Biochemist: How does a nanobody grip a site where greasy side chains lie among flexible, positively charged lysines and arginines? Our target is an archaeal ArnR1-like winged helix-turn-helix domain-containing protein.

Target sequence: MDEGFILANKFRRVIFDELVSGETDIKRIWKKNRMIPRVAQRIIDEFISGGIVEKKGNTYVFTEEGKKLVETIGK

Starting nanobody: QLQLVESGGGLVQAGGSLRLSCTASGSFDEAGWFRQGPGKEREFVASILRSGGSTYYVDSVKGRFTISRDNAKNTLYLQMNSLKSEDTAVYYCAAVQWNDPDEYNHWGKGTRVTVSS

The predicted pose of the binder on its target:
């Protein structure tokens, strides 16, 4: 998964930025951003399938590959 | 640009029912209802998928509210039963078009629901 995929969609950008800020709870993300919950979940599932996010219990965090992508987009 | 117009709000006694409608200017994907009570932030109420009628509700309305859609009419519905004073809010419909990558939810202007005790 590359930065172009994330930057091509506003919902992807929002979810990615929330995770960068340290937020790990999808429910807080969709409430804060007034998202339809299933839209937020679809994006998280895309990030998991793309290997940049993993689910740990009830939280979502970047993988090592995801952390590299954060540095690329952040620059 | 997708336009959404809500209707069906009004004044109703506690325990009563209302049916809200939201008509879109074109087709949409995921859709849902949000509400904003006095002095509160806009909060999610219910959503429905385009393809399956699969629905999702916040706990405070589960069993009392039913979301549905008529894709032939580009219309979203919210049947609200057993209304309580805490359901008093402006209700907004929201819709997603996945082919619009630069937009969040498209929003209606809202319809007011007042539940009197």
């Amino acid at each position: 998964m590359d930065e172009g995929f994330i930057l091509a969609n506003k919902f992807r950008r929002v979810i990615f930025d929330e995770l960068v800020s340290g937020e790990t709870d999808i429910k807080r993300i969709w409430k804060k951003n007034r998202m339809i919950p299933r839209v937020a979940q679809r994006i998280i599932d895309e990030f998991i399938s793309g290997g940049i996010v993993e689910k740990k219990g009830n939280t979502y965090v970047f993988t090592e590959e995801g952390k590299k992508l954060v540095e690329t987009i952040g620059k | 640009q997708l336009q959404l117009v809500e209707s069906g709000g009004g004044l109703v006694q506690a325990g009563g029912s209302l049916r809200l409608s939201c008509t879109a200017s074109g087709s949409f994907d995921e859709a849902g209802w949000f509400r904003q009570g006095p002095g509160k932030e806009r909060e999610f109420v219910a959503s429905i998928l385009r393809s399956g009628g699969s629905t999702y509700y916040v706990d405070s309305v589960k069993g009392r509210f039913t979301i549905s859609r008529d894709n032939a009419k580009n219309t979203l519905y919210l049947q609200m039963n057993s209304l309580k004073s805490e359901d008093t809010a402006v209700y907004y419909c929201a819709a997603v078009q996945w082919n619009d990558p630069d937009e969040y939810n498209h929003w209606g202007k809202g319809t007011r629901v007042t539940v009197s005790s």

Structural biologist: Every structure and every effect on binding here is computed from a modelled interface, not measured. Numbering runs sequentially along each chain, with no antibody scheme.

Biochemist: Binder V96 rests against target F11 and V39, while binder E103 only grazes target K10 and F11. Tell me if V96F/E103M compromises binding.

Structural biologist: It doesn't; predicted binding strengthens, making this the running best. F96 keeps the same partners, while M103 lies against target N9 and R12 and forms a backbone hydrogen bond with F11. Binder D102 gains a backbone bond to target K10, and binder Y56 reaches target W30. Binder E30 meets target I36 but loses its salt bridge to target R42. Fuller nonpolar packing probably helps, though neither swap can be credited alone.

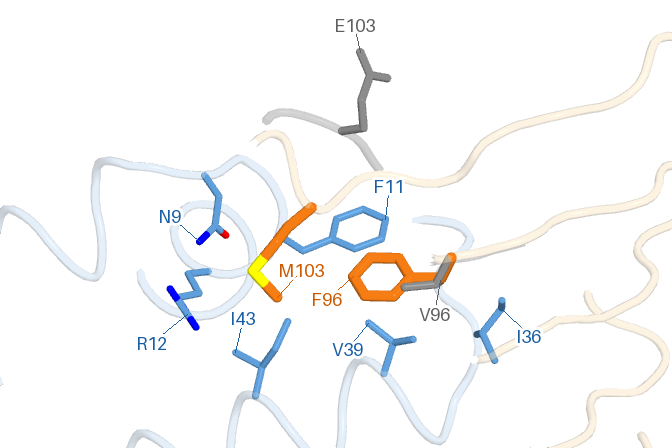
V96F/E103M near target N9, F11, R12 and V39, with the old binder laid onto the new pose, old side chains gray, new ones orange and target residues blue. These views use one predicted model apiece and draw its polar contacts as dashes; the text goes by what most predictions agree on, which may be fewer bonds.

Biochemist: Binder W98 sits against target V39, R42 and I43. Assume W98Y is introduced. Is binding predicted to drop?

Structural biologist: Yes, sharply, and no reliable pose emerges. Tyrosine is aromatic too, but its single ring may cover too little of that helix.

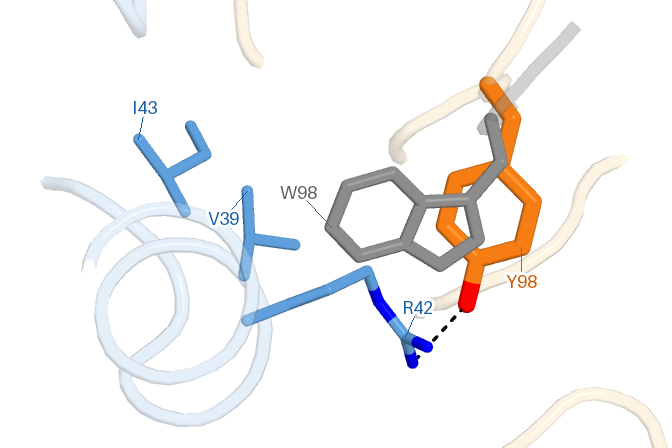
W98Y beside target V39, R42 and I43.

Biochemist: At that same contact, tell me whether W98E gains or loses affinity.

Structural biologist: It loses a great deal of predicted affinity, and its placement is uncertain. Glutamate could pair with arginine, but presumably cannot replace a broad nonpolar surface.

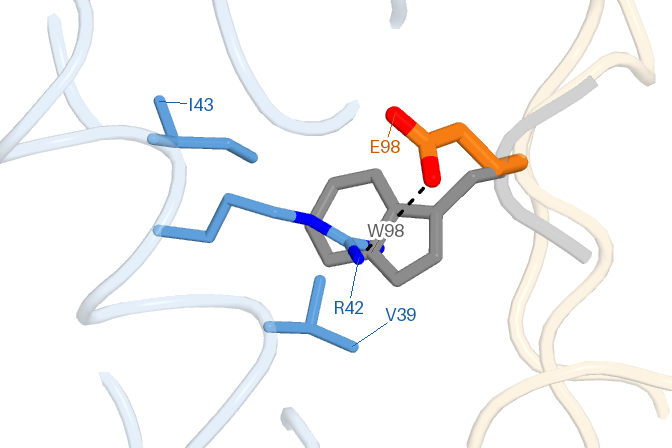
W98E beside target V39, R42 and I43.

Biochemist: Binder D102 bonds to target K10, backbone to backbone. Is it true that D102G would leave binding unaffected?

Structural biologist: No, predicted binding falls steeply. G102 hardly reaches K10, and binder M103 loses its bond to target F11 and its packing against R12. Glycine's flexibility may loosen the loop that aligns these backbones.

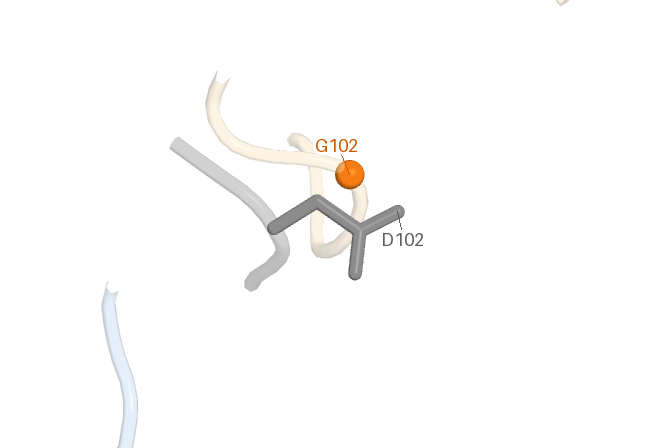
D102G, with no target residue near enough to be drawn.

Biochemist: Binder P101 skims target A8 and N9; binder N105 touches target F11 and hydrogen-bonds to the backbone of target R34. Does P101V/N105L outperform the running best?

Structural biologist: No, it is predicted to underperform badly, with no dependable pose. Valine lacks proline's rigidity and leucine lacks asparagine's hydrogen-bonding amide, so either swap could be responsible.

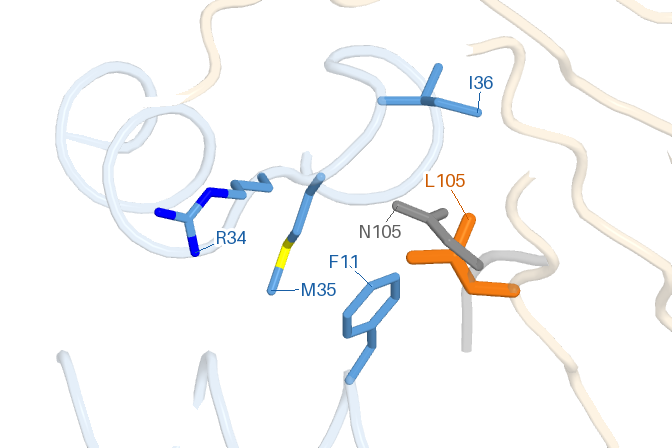
N105L laid onto the earlier pose, near target F11, R34, M35 and I36.

Biochemist: Back at the tryptophan covering target V39, R42 and I43, how does W98A look for binding?

Structural biologist: Very poor; modelled binding deteriorates greatly. The binder cannot be placed with confidence, plausibly because a methyl group leaves that patch bare.

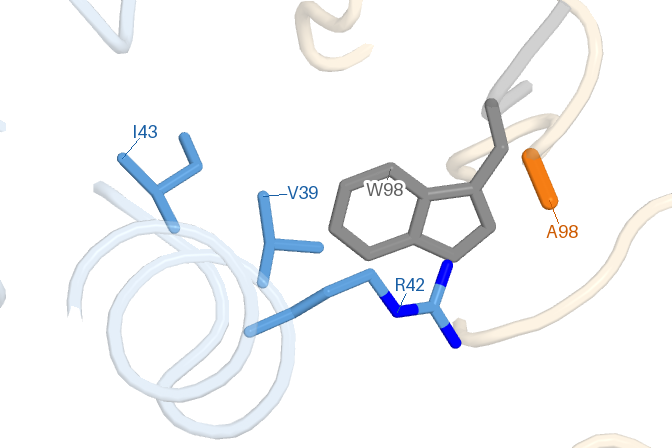
W98A beside target V39, R42 and I43.

Biochemist: Binder Y104 leans on target K10 and F11. Tell me if Y104S compromises binding.

Structural biologist: It doesn't; predicted binding improves, and Y104S joins the running best. Serine touches both partners, although binder R42 loses its packing against target R34. The ring seems dispensable, but the contacts don't explain the gain.

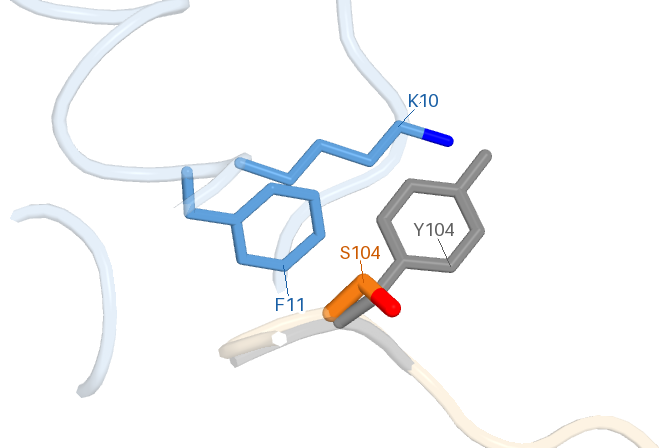
Y104S beside target K10 and F11.

Biochemist: Binder W98 now contacts target V39 and R42. Assume W98E is introduced in this background. Is binding predicted to drop?

Structural biologist: Yes, a long way. Binder E98 and E30 both form salt bridges with target R42, but binder M103 loses its backbone bond to target F11, and binder S104 its packing against target K10. Charge pairing apparently cannot compensate.

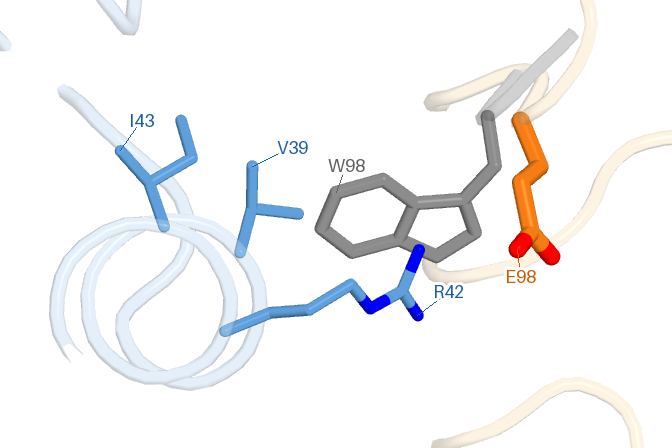
W98E near target V39, R42 and I43.

Biochemist: Binder A94 just brushes target I36. Tell me whether A94Q gains or loses affinity.

Structural biologist: It loses heavily in the prediction. Q94 only skirts target R34 and I36. Binder E30 trades packing against target I36 and R38 for a salt bridge to target R42, and binder Y56 leaves target W30, though binder F34 gains target I36. The longer side chain may disturb how the surfaces fit.

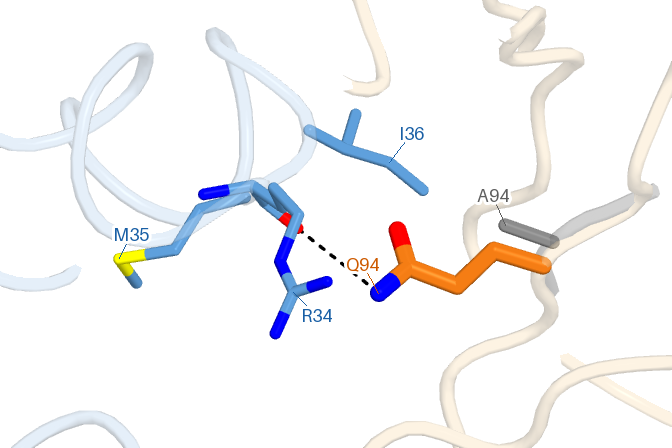
A94Q beside target R34, M35 and I36.

Biochemist: Binder E30 lies along target I36, R38 and V39, and binder Y56 against target W30 and P37. Is it true that E30L/Y56H would leave binding unaffected?

Structural biologist: No, computed binding drops severely, leaving no trustworthy pose. Losing a negative charge near arginines could hurt, as could shrinking the aromatic ring; this step cannot separate them.

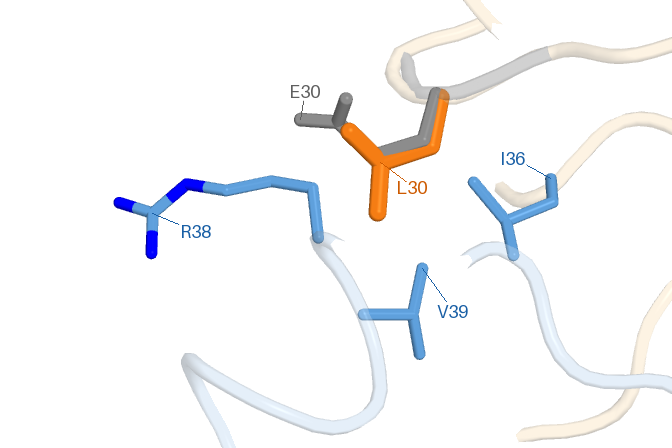
E30L laid onto the earlier pose, near target I36, R38 and V39.

Biochemist: Does W98V, replacing the ring against target V39 and R42, outperform the running best?

Structural biologist: No, it is expected to bind far less well. Valine scarcely reaches target R42. Despite added contacts elsewhere, binder M103 loses its bond to target F11 and binder S104 its hold on target K10. Being hydrophobic seems insufficient without reach.

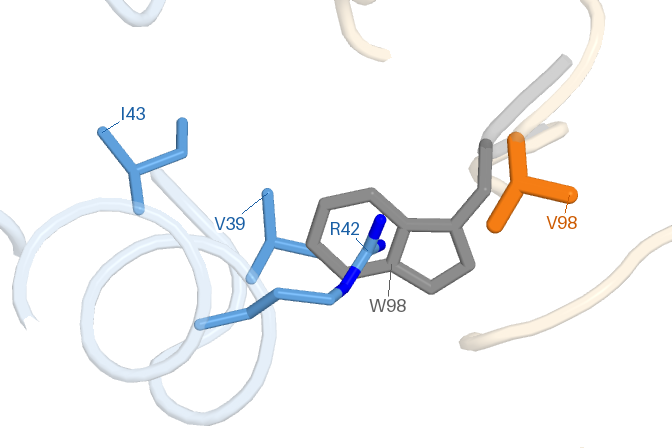
W98V beside target V39, R42 and I43.

Biochemist: Binder N105 still touches target F11 and bonds to the target's R34 backbone. How does N105F look?

Structural biologist: Poor; predicted binding deteriorates greatly. Phenylalanine nestles among target F11, M35, I36 and V39, but cannot make that hydrogen bond. The backbone bonds from binder D102 and M103 also disappear, suggesting that the added bulk displaces the loop.

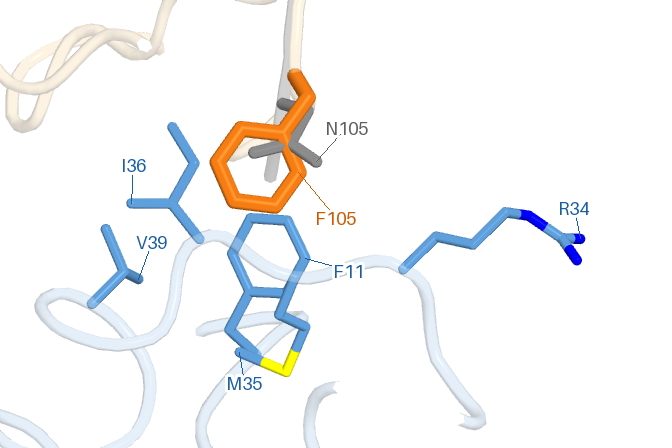
N105F among target F11, R34, M35, I36 and V39.

Biochemist: W98F swaps the ring system facing target V39 and R42. Tell me if it compromises binding.

Structural biologist: Yes, predicted binding is badly compromised. F98 keeps both partners, yet binder M103 again loses its bond to target F11, and binder S104 its packing against target K10. Tryptophan's larger ring system may help position the rest of the loop.

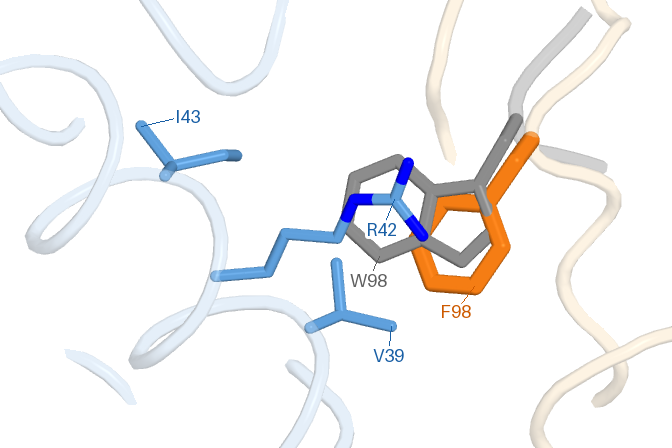
W98F beside target V39, R42 and I43.

Biochemist: Assume A94F is introduced, where alanine lightly touches target I36. Is binding predicted to drop?

Structural biologist: Yes, drastically, and there is no convincing pose. As with glutamine, there is probably too little room.

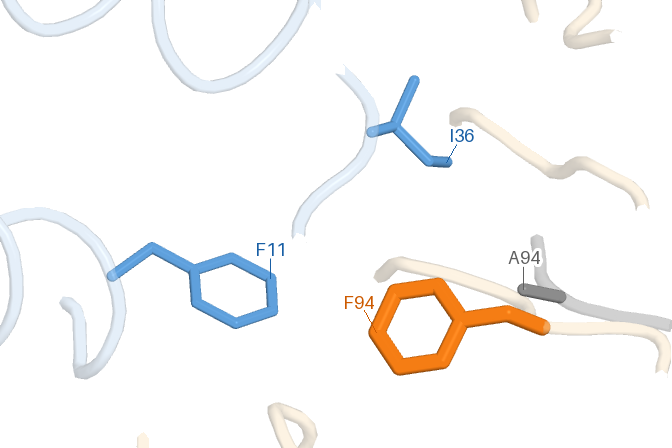
A94F beside target F11 and I36.

Biochemist: Binder L49 rests on target R38. Tell me whether L49S gains or loses affinity.

Structural biologist: It gains predicted affinity and becomes the running best. S49 still touches target R38, which now also meets binder S54 and forms a salt bridge with binder E30. A smaller, polar neighbour may let the arginine settle against that glutamate.

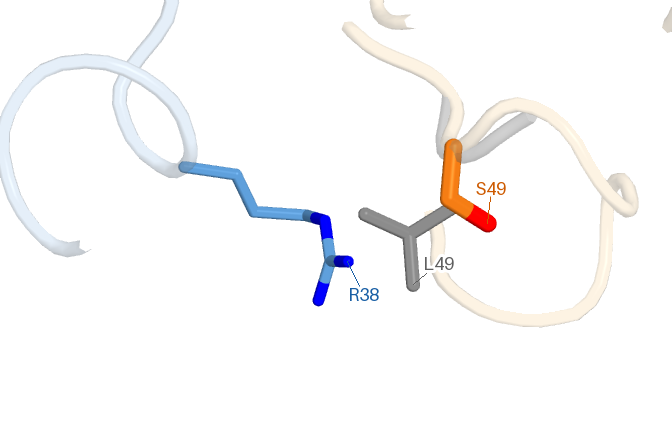
L49S beside target R38.

Biochemist: Binder A31 and G32 make only glancing contact with target I36. Is it true that A31P/G32V would leave binding unaffected?

Structural biologist: No, predicted binding plunges, and the pose is unresolved. Proline may strain the backbone, or valine may crowd the space glycine leaves; neither is tested alone.

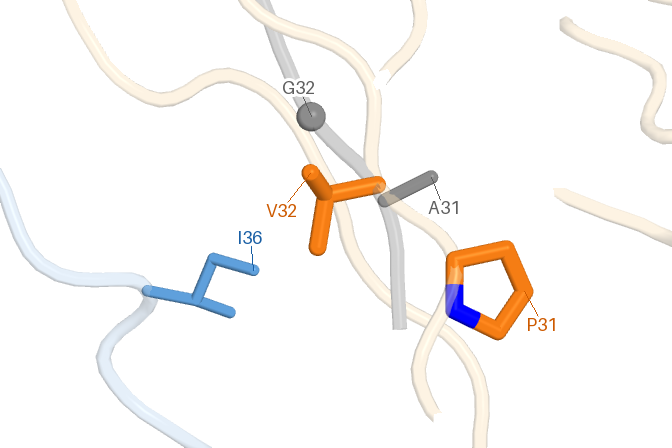
A31P/G32V beside target I36.

Biochemist: Which design ranks highest overall?

Structural biologist: The one carrying L49S/V96F/E103M/Y104S. Its interface is confidently modelled, and it is predicted to bind far better than the start.

Final sequence: QLQLVESGGGLVQAGGSLRLSCTASGSFDEAGWFRQGPGKEREFVASISRSGGSTYYVDSVKGRFTISRDNAKNTLYLQMNSLKSEDTAVYYCAAFQWNDPDMSNHWGKGTRVTVSS

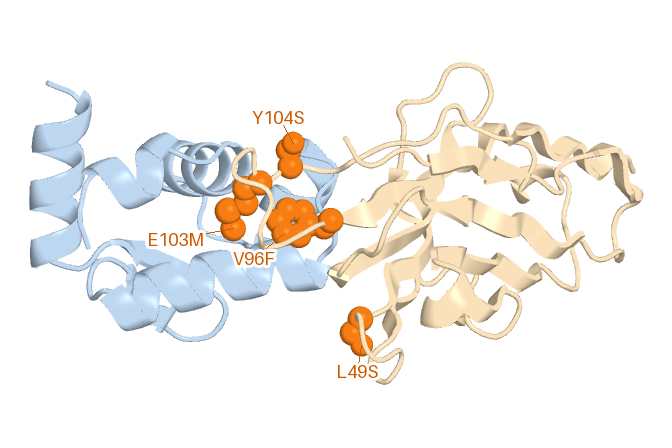
The final complex, target pale blue and binder pale orange, with the L49S/V96F/E103M/Y104S side chains as orange spheres.

Biochemist: So what does this target want from a binder?

Structural biologist: The predictions favor tryptophan at binder position 98, against target V39 and R42; every replacement tried is far worse, even aromatic ones. They favor binder F96 and M103 as a pair, adding nonpolar bulk around target F11, and a loop that hydrogen-bonds to the target's backbone: binder D102 to K10, M103 to F11 and N105 to R34.

Small, polar serine suits binder positions 49 and 104. The favored design also keeps binder E30 paired with target R38, and the rings of binder F44 and Y56 against target W30 and P37, though no step isolates their contributions.

The predictions argue against bulk at binder 94, glycine at 102 and phenylalanine at 105, and against the pairs P101V/N105L, E30L/Y56H and A31P/G32V. Extra packing or another salt bridge is not expected to pay when the loop's backbone hydrogen bonds are lost in exchange.